Changing a nanobody against YaaA, candidate by candidate

The target is the S4 domain-containing protein YaaA from Bacillota.

Target sequence: MNEVKISTEFIKLDSFLKWCGAASLGSEAKIYILDEMVKVNGEICTQRGKKIRQGDVVEFNGEKYKVI

Starting nanobody, numbered sequentially along the chain: QVQLVESGGGLVQAGGSLRLSCAASGSIFSGNANGWYRQAPGKQRELVATIFSNGRLDYADSVKGRFTISRDNAKNTVYLQMNSLKPEDTAVYYCRHWVRVGGRTESYWGQGTQVTVSS

Folding the sequences together gives this model.
């Protein structure tokens, strides 16, 4: 479980994948999300603009990222 | 083990066309995502074309209307048709293949093929 701090009320899912290092580019985050490679709180999420807040868990490539 | 081999690069005059191919062994392209990237000298590698696992297509703004990604499942090959080429399209072009393995997503890269567009 990787803990990732955000300093705002929320961050969009595609921005979060870049922020946490799961995606190098926004275009890669788009692929990961739209191709159903990403889970938010245990469920596949295809919404690039999903608002991610403290307490959420994002999963990609076998890694879990807890937002704090 | 997945292996990807790109081909079809070369030297072409501005306004010309090239067709790149990416053939796979050890995995199938049908039902998986594939992409074409390029890297120009001194620049970061950028994604220019995508075919998603469900067959949807997407392109970088810089190549929309000029480049087309396609897939031939019978040949297990992904193509990039590049028309109206410009000197700024000069780069090494790489294909990338994403595949789900258990709860993980794995990806594989080809070796790259050089495209040079002369003015």
């Amino acid at each position: 479980m990787n803990e990732v701090k955000i300093s705002t009320e929320f961050i969009k899912l595609d921005s979060f994948l870049k922020w946490c290092g799961a995606a190098s580019l926004g275009s890669e985050a788009k692929i990961y999300i739209l191709d159903e490679m990403v889970k938010v709180n245990g469920e596949i999420c295809t919404q690039r603009g999903k608002k991610i807040r403290q307490g959420d868990v994002v999963e990609f490539n076998g890694e879990k990222y807890k937002v704090i | 083990q997945v292996q990807l081999v790109e081909s079809g690069g070369g030297l072409v005059q501005a306004g010309g066309s090239l067709r790149l191919s990416c053939a796979a062994s050890g995995s199938i392209f049908s039902g998986n995502a594939n992409g074409w990237y390029r890297q120009a000298p001194g620049k970061q590698r950028e994604l220019v074309a995508t075919i998603f696992s469900n067959g949807r297509l997407d392109y970088a703004d810089s190549v929309k209307g000029r480049f087309t990604i396609s897939r031939d499942n019978a040949k297990n090959t992904v193509y990039l048709q590049m028309n109206s080429l410009k000197p700024e399209d000069t780069a090494v072009y790489y294909c990338r293949h994403w595949v789900r393995v258990g709860g993980r997503t794995e990806s594989y890269w080809g070796q790259g093929t050089q495209v040079t567009v002369s003015s």

All structures and shifts in binding described here are computed predictions, not measurements.

The first candidate makes the changes A33K and T105Q in the binder, and their predicted effect on binding is strongly detrimental. In the starting design, Ala33 in CDR1 grazes target Asp35, while Thr105 in CDR3 rests against target Met37 and makes a backbone hydrogen bond to target Asn61. The variant cannot be placed reliably on the target. Longer polar side chains may fit poorly at either site.

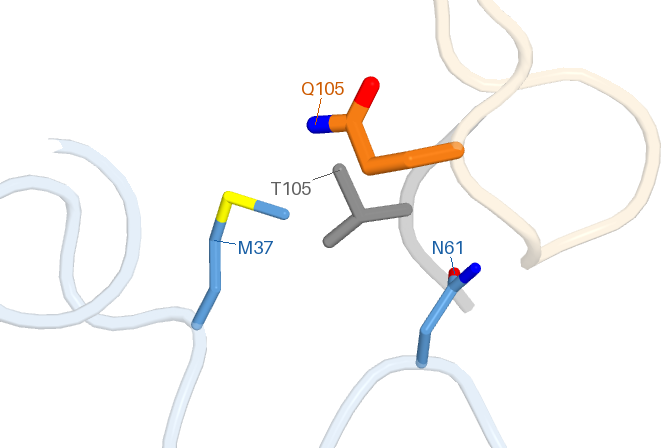
T105Q near target Met37 and Asn61, with the old side chain gray, the new one orange and target residues blue. The close-ups each come from a single predicted structure, whose polar contacts are dashed; the text counts only contacts that most of the models share.

Owing to A33L and R104Y, the modelled complex strengthens greatly. Leu33 reaches target Ile31 and Asp35, plausibly filling space that alanine leaves empty beside the target helix. Tyr104 trades arginine's hydrogen bond to the backbone of target Asn61 for packing against Asn61 and Gly62. Although binder Thr50, Trp98 and Arg100 lose contacts, this becomes the best design so far, and both changes carry forward.

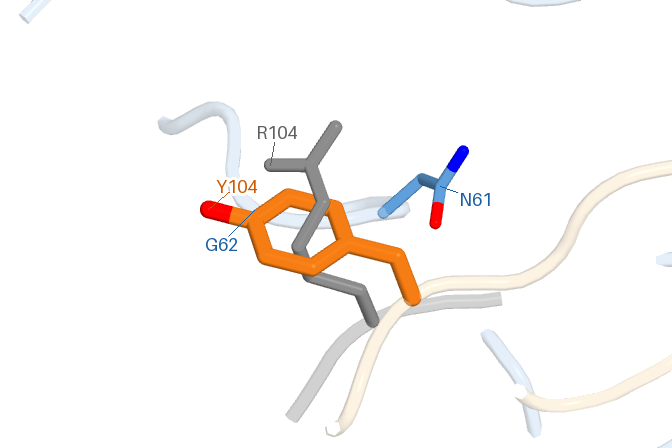
R104Y beside target Asn61 and Gly62.

D58G with Y104F yields a binder predicted to grip the target far less firmly than the best design so far. Glycine removes the salt bridge from Asp58 in CDR2 to target Lys30. Phe104, lacking tyrosine's hydroxyl, only brushes target Asn61. The lost charge pair is a plausible cause, though the two changes cannot be separated.

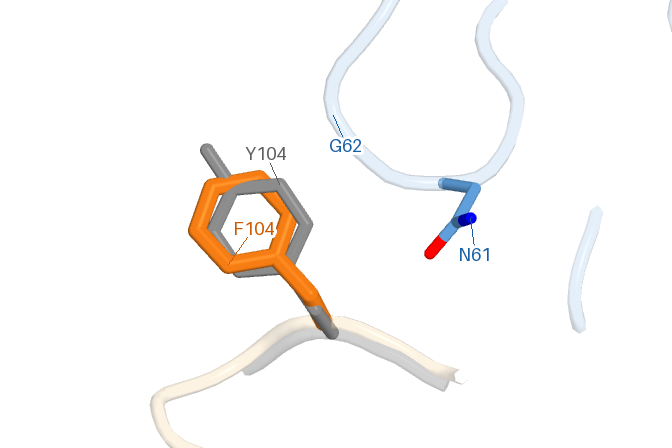
Y104F beside target Asn61 and Gly62.

Y104R and T105S leave predicted binding about unchanged. Arg104 regains its hydrogen bond to the backbone of target Asn61 and forms a salt bridge with target Glu63. Ser105 keeps the backbone bond to Asn61 but, without threonine's methyl group, loses target Met37. Gains and losses may cancel, and neither change is kept.

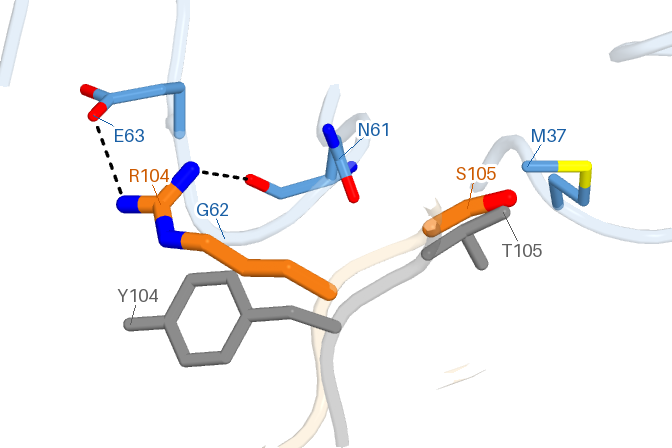
Y104R and T105S with target Met37, Asn61, Gly62 and Glu63.

With G31I, D58N and T105S, predicted binding goes down sharply. Beforehand, binder Gly31 has no stable contact, Asp58 pairs with target Lys30, and Thr105 touches target Met37. No dependable bound structure emerges afterward. Because Ser105 is tolerated in the previous candidate, suspicion falls more on the lost charge at 58 or the added bulk at 31.

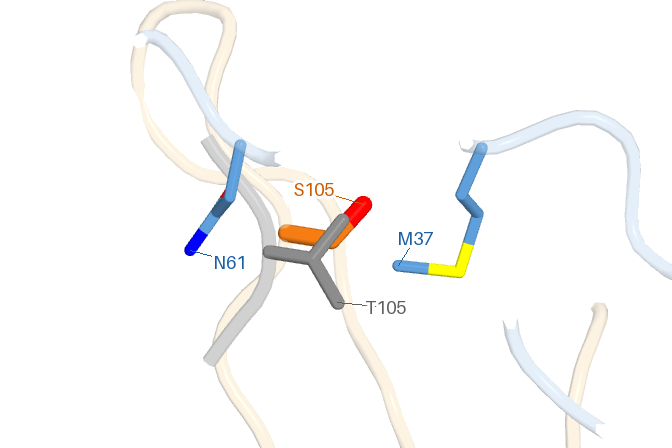
T105S near target Met37 and Asn61.

The computed effect of S53D and Y104D on binding is severely detrimental. Ser53 in CDR2 hydrogen bonds to target Asp35 through backbone and side chain, and Tyr104 lies against target Asn61 and Gly62. The new contacts are uncertain, but an aspartate at 53 would put a negative charge beside negative Asp35, so repulsion is a reasonable inference.

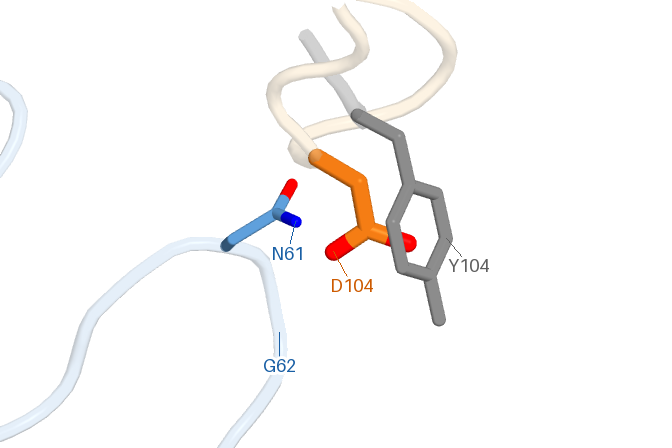
Y104D beside target Asn61 and Gly62.

Owing to L33N, S53A and Y104K, the predicted complex weakens greatly. Asparagine puts a polar group where Leu33 meets target Ile31, alanine removes the hydroxyl that bonds to target Asp35, and lysine replaces the ring lying on target Asn61 and Gly62. With no trustworthy placement of this binder, any of these could be responsible.

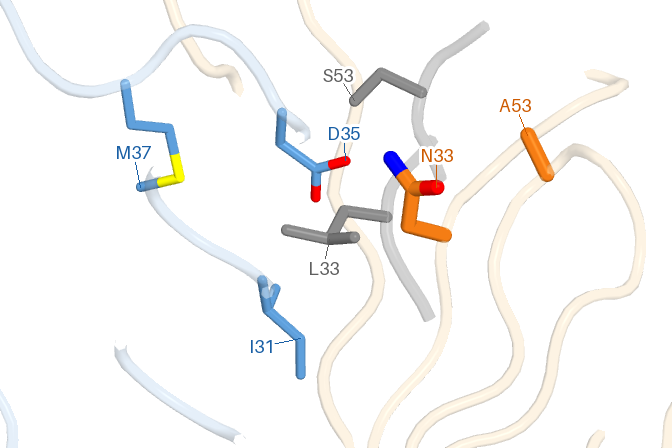
L33N and S53A with target Ile31, Asp35 and Met37.

F52W and R56Q, both in CDR2, yield a binder expected to hold the target much less firmly. Phe52 covers target Ile31, Leu34 and Asp35, whereas the larger Trp52 covers Lys30, Ile31 and Leu34. Gln56 loses arginine's faint touch on Leu34. Elsewhere, binder Tyr37 and Arg100 gain hydrogen bonds, but Trp98 leaves target Ile31. The bigger ring may disturb the fit around the helix.

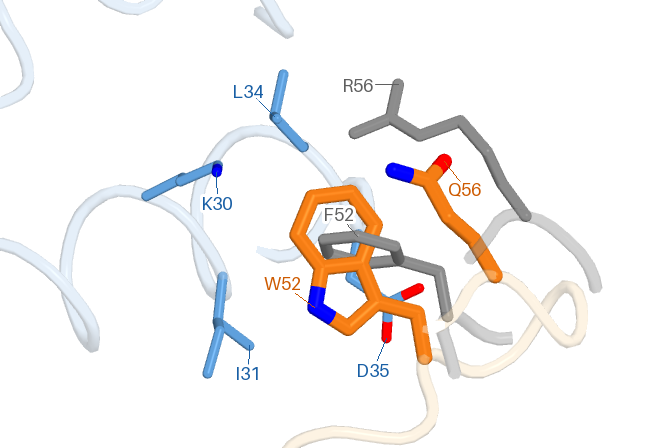
F52W and R56Q with target Lys30, Ile31, Leu34 and Asp35.

I28T, R56G and T105V strengthen predicted binding to the target. Val105 has a methyl in place of threonine's hydroxyl, which may suit nonpolar target Met37 while preserving the backbone bond to target Asn61. Neither Thr28 nor Gly56 makes a lasting contact. Elsewhere, binder Leu33 reaches target Tyr32, Tyr37 hydrogen bonds to target Glu28, and Thr50 returns to target Ile31. No single change can take the credit, and all three enter the best design so far.

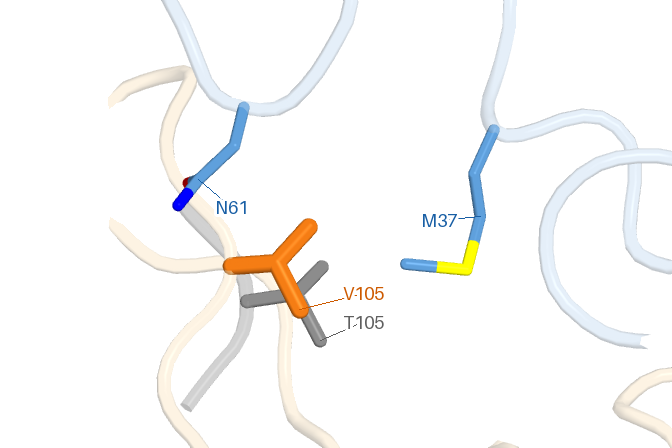
T105V near target Met37 and Asn61.

With N54R and R100V, predicted binding stays roughly put. Binder Asn54 only skims target Asp35, whereas Arg54 forms a salt bridge with target Glu36. Val100 gives up arginine's salt bridge and hydrogen bond with Asp35, while binder Val105 gains packing against target Phe60 and Asn61. The exchange appears even, and the changes are not carried forward.

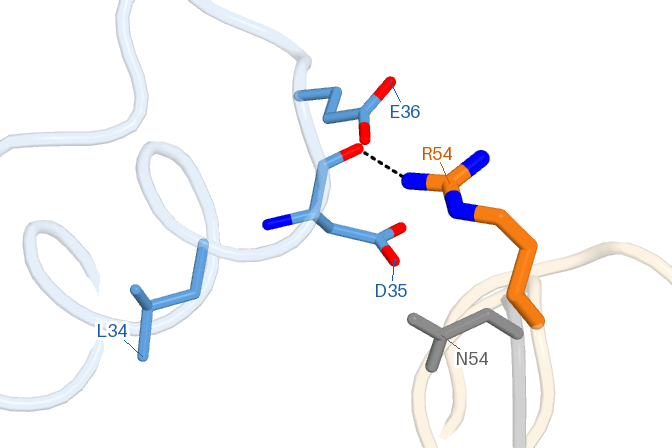
N54R near target Leu34, Asp35 and Glu36.

The effect of L33V, R100K and V105T on modelled binding is strongly detrimental. The shorter Val33 keeps target Asp35 but no longer reaches Ile31 or Tyr32. Lys100 lies against target Met37 instead of pairing with Asp35, and Thr105 keeps valine's contacts. Binder Tyr37 and Trp98 also lose hydrogen bonds. Since the previous candidate tolerates losing Arg100, reduced reach at 33 seems a likelier contributor.

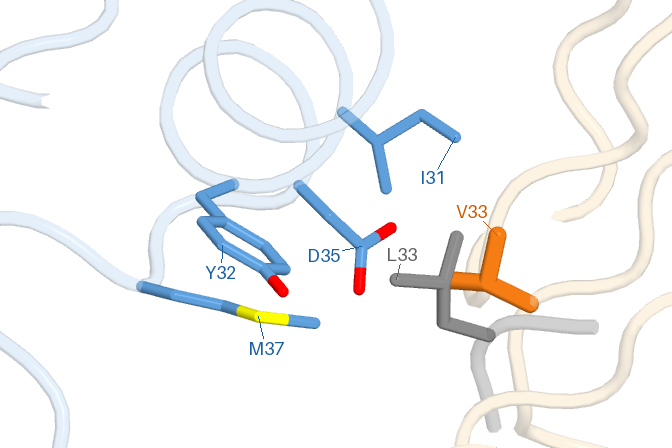
L33V with target Ile31, Tyr32, Asp35 and Met37.

Owing to L33N, Y104K and V105S, the complex is predicted to weaken greatly. Asn33 gains a hydrogen bond to target Asp35 but loses target Tyr32. Lys104 touches target Asn61 in place of Gly62, and Ser105 loses target Met37. Binder Phe52, Ser53 and Trp98 also shed interactions with the helix. A new polar bond apparently cannot make up for this wider loosening.

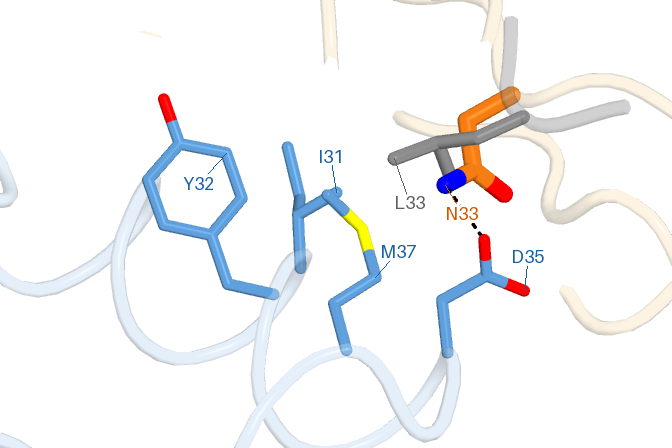
L33N with target Ile31, Tyr32, Asp35 and Met37.

L33A and Y104R, which restore two starting residues, yield a binder with a far weaker predicted grip. Ala33 loses target Ile31 and Tyr32 and scarcely reaches Asp35, and binder Trp98 loses its hydrogen bond to Tyr32. Arg104 again bonds to the backbone of target Asn61. Because Arg104 is tolerated earlier alongside Leu33 and Ser105, the loss probably stems mainly from removing leucine.

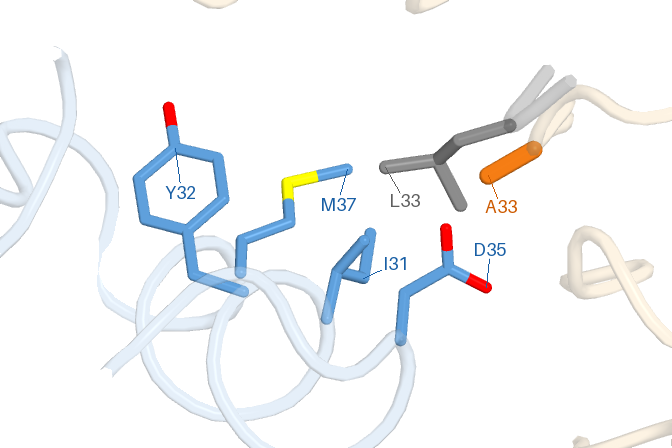
L33A with target Ile31, Tyr32, Asp35 and Met37.

N34T and R100V strengthen computed binding. Binder position 34 has no persistent target contact before or after. Val100 gives up arginine's bonds to target Asp35 and just grazes Met37, while Val105 again spreads onto target Phe60 and Asn61. R100V is neutral when paired with N54R, so the accompanying change seems to matter, though the contacts do not explain how. Both changes join the best design so far.

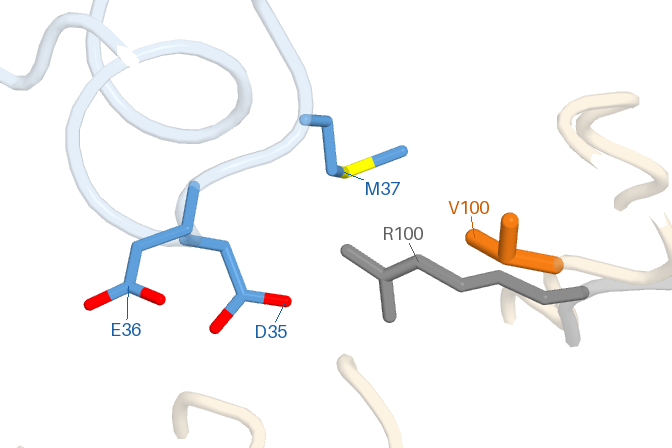
R100V near target Asp35, Glu36 and Met37.

With L33F and R96N, expected binding goes down steeply. Leu33 fits against target Ile31, Tyr32 and Asp35, and Arg96 in CDR3 forms a salt bridge with target Glu28. The variant has no reliable bound arrangement. A rigid phenyl ring may crowd the helix, and neutral asparagine cannot supply the charge pair, so either change could be at fault.

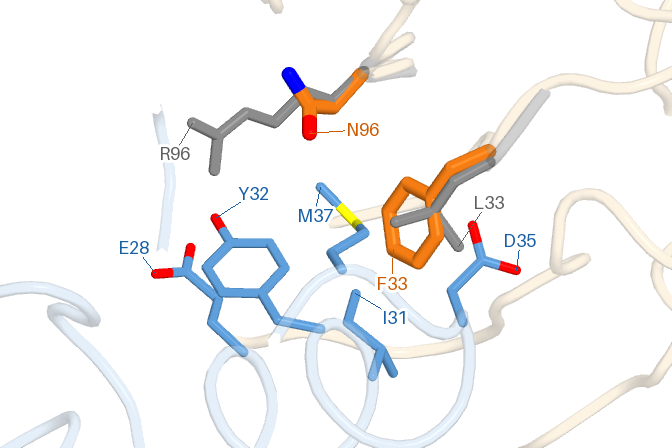
L33F and R96N laid onto the earlier design's pose, with target Glu28, Ile31, Tyr32 and Asp35.

The predicted effect of W98Y and V105S on binding is detrimental. Tyr98 still touches and hydrogen bonds to target Tyr32, but its smaller ring misses Ile31. Ser105 retains the backbone bond to target Asn61 while losing valine's packing against Met37, Phe60 and Asn61. Binder Tyr104 picks up Asn61, but Gly103 loses its backbone bond to target Gly62. Reduced nonpolar contact at both changed sites may explain the decline.

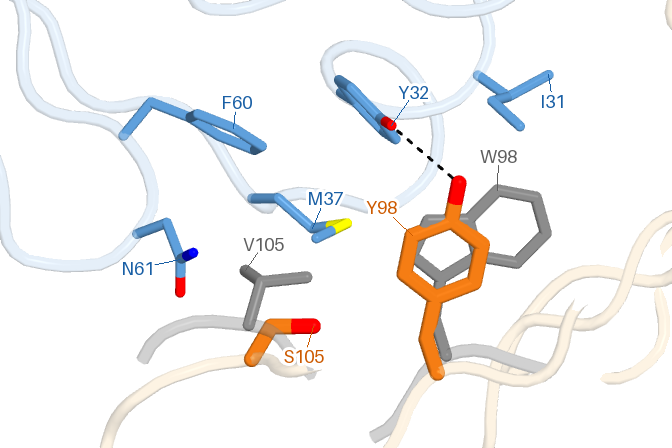
V105S and W98Y with target Ile31, Tyr32, Met37, Phe60 and Asn61.

Owing to S53D and D58Q, the modelled complex weakens greatly. The new contacts cannot be read with confidence, but Asp53 would again face target Asp35 with a like charge, and Gln58 cannot keep the salt bridge to target Lys30. Both ideas agree with earlier losses, although neither change is tested alone.

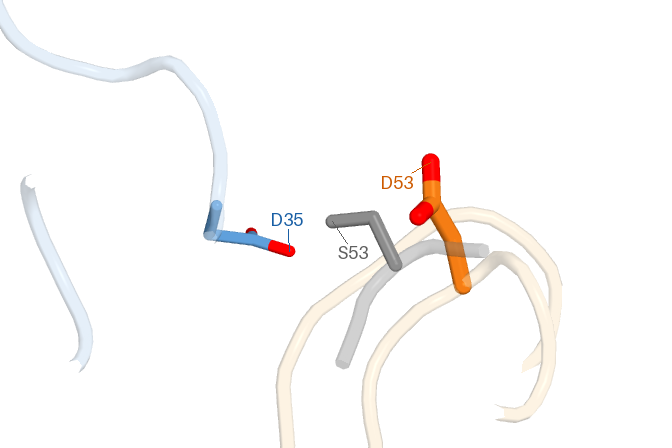
S53D laid onto the earlier design's pose, beside target Asp35.

D58W and G103T yield a binder predicted to hold the target far less firmly. Tryptophan replaces the charged partner of target Lys30 with a bulky neutral ring. Gly103 bonds backbone to backbone with target Gly62, and threonine may resist the loop shape this requires. The variant's position on the target is uncertain, so both explanations are tentative.

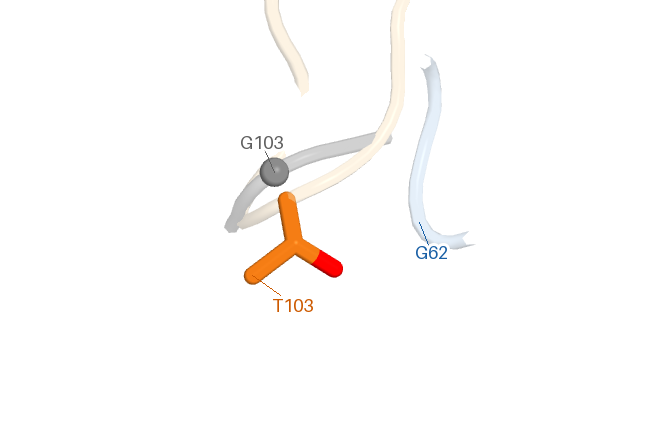
G103T beside target Gly62.

The best design overall is the candidate that adds N34T and R100V to I28T, A33L, R56G, R104Y and T105V. It is predicted to bind far better than the start, with a confidently modelled interface.

Final sequence: QVQLVESGGGLVQAGGSLRLSCAASGSTFSGNLTGWYRQAPGKQRELVATIFSNGGLDYADSVKGRFTISRDNAKNTVYLQMNSLKPEDTAVYYCRHWVVVGGYVESYWGQGTQVTVSS

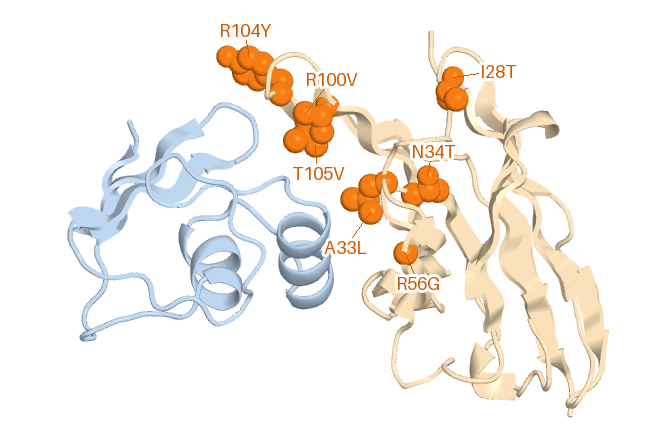
The final complex, with the target pale blue, the binder pale orange and side chains that differ from the start as orange spheres.

The predictions favor a binder that surrounds target Ile31 and its helix with well-sized nonpolar side chains: leucine at 33, phenylalanine at 52 and tryptophan at 98, supported by Leu47 and Thr50. Around that patch, they favor complementary polar partners, with binder Asp58 facing target Lys30, binder Arg96 and Tyr37 facing target Glu28, and the small hydroxyl side chain of binder Ser53 facing target Asp35.

Along the target's loops, they favor a compact nonpolar residue such as valine at binder position 105, against target Met37, Phe60 and Asn61, and glycine at 103 beside target Gly62. Binder position 104 accepts tyrosine or, in one setting, arginine, and position 100 needs no salt bridge.

The changes to avoid are smaller, polar or aromatic residues at 33, a larger ring at 52, a smaller one at 98, a negative charge at 53, and loss of the charge at 58 or 96. Since every candidate combines changes, these preferences are inferences, best supported where they recur, as at binder positions 33, 53 and 58.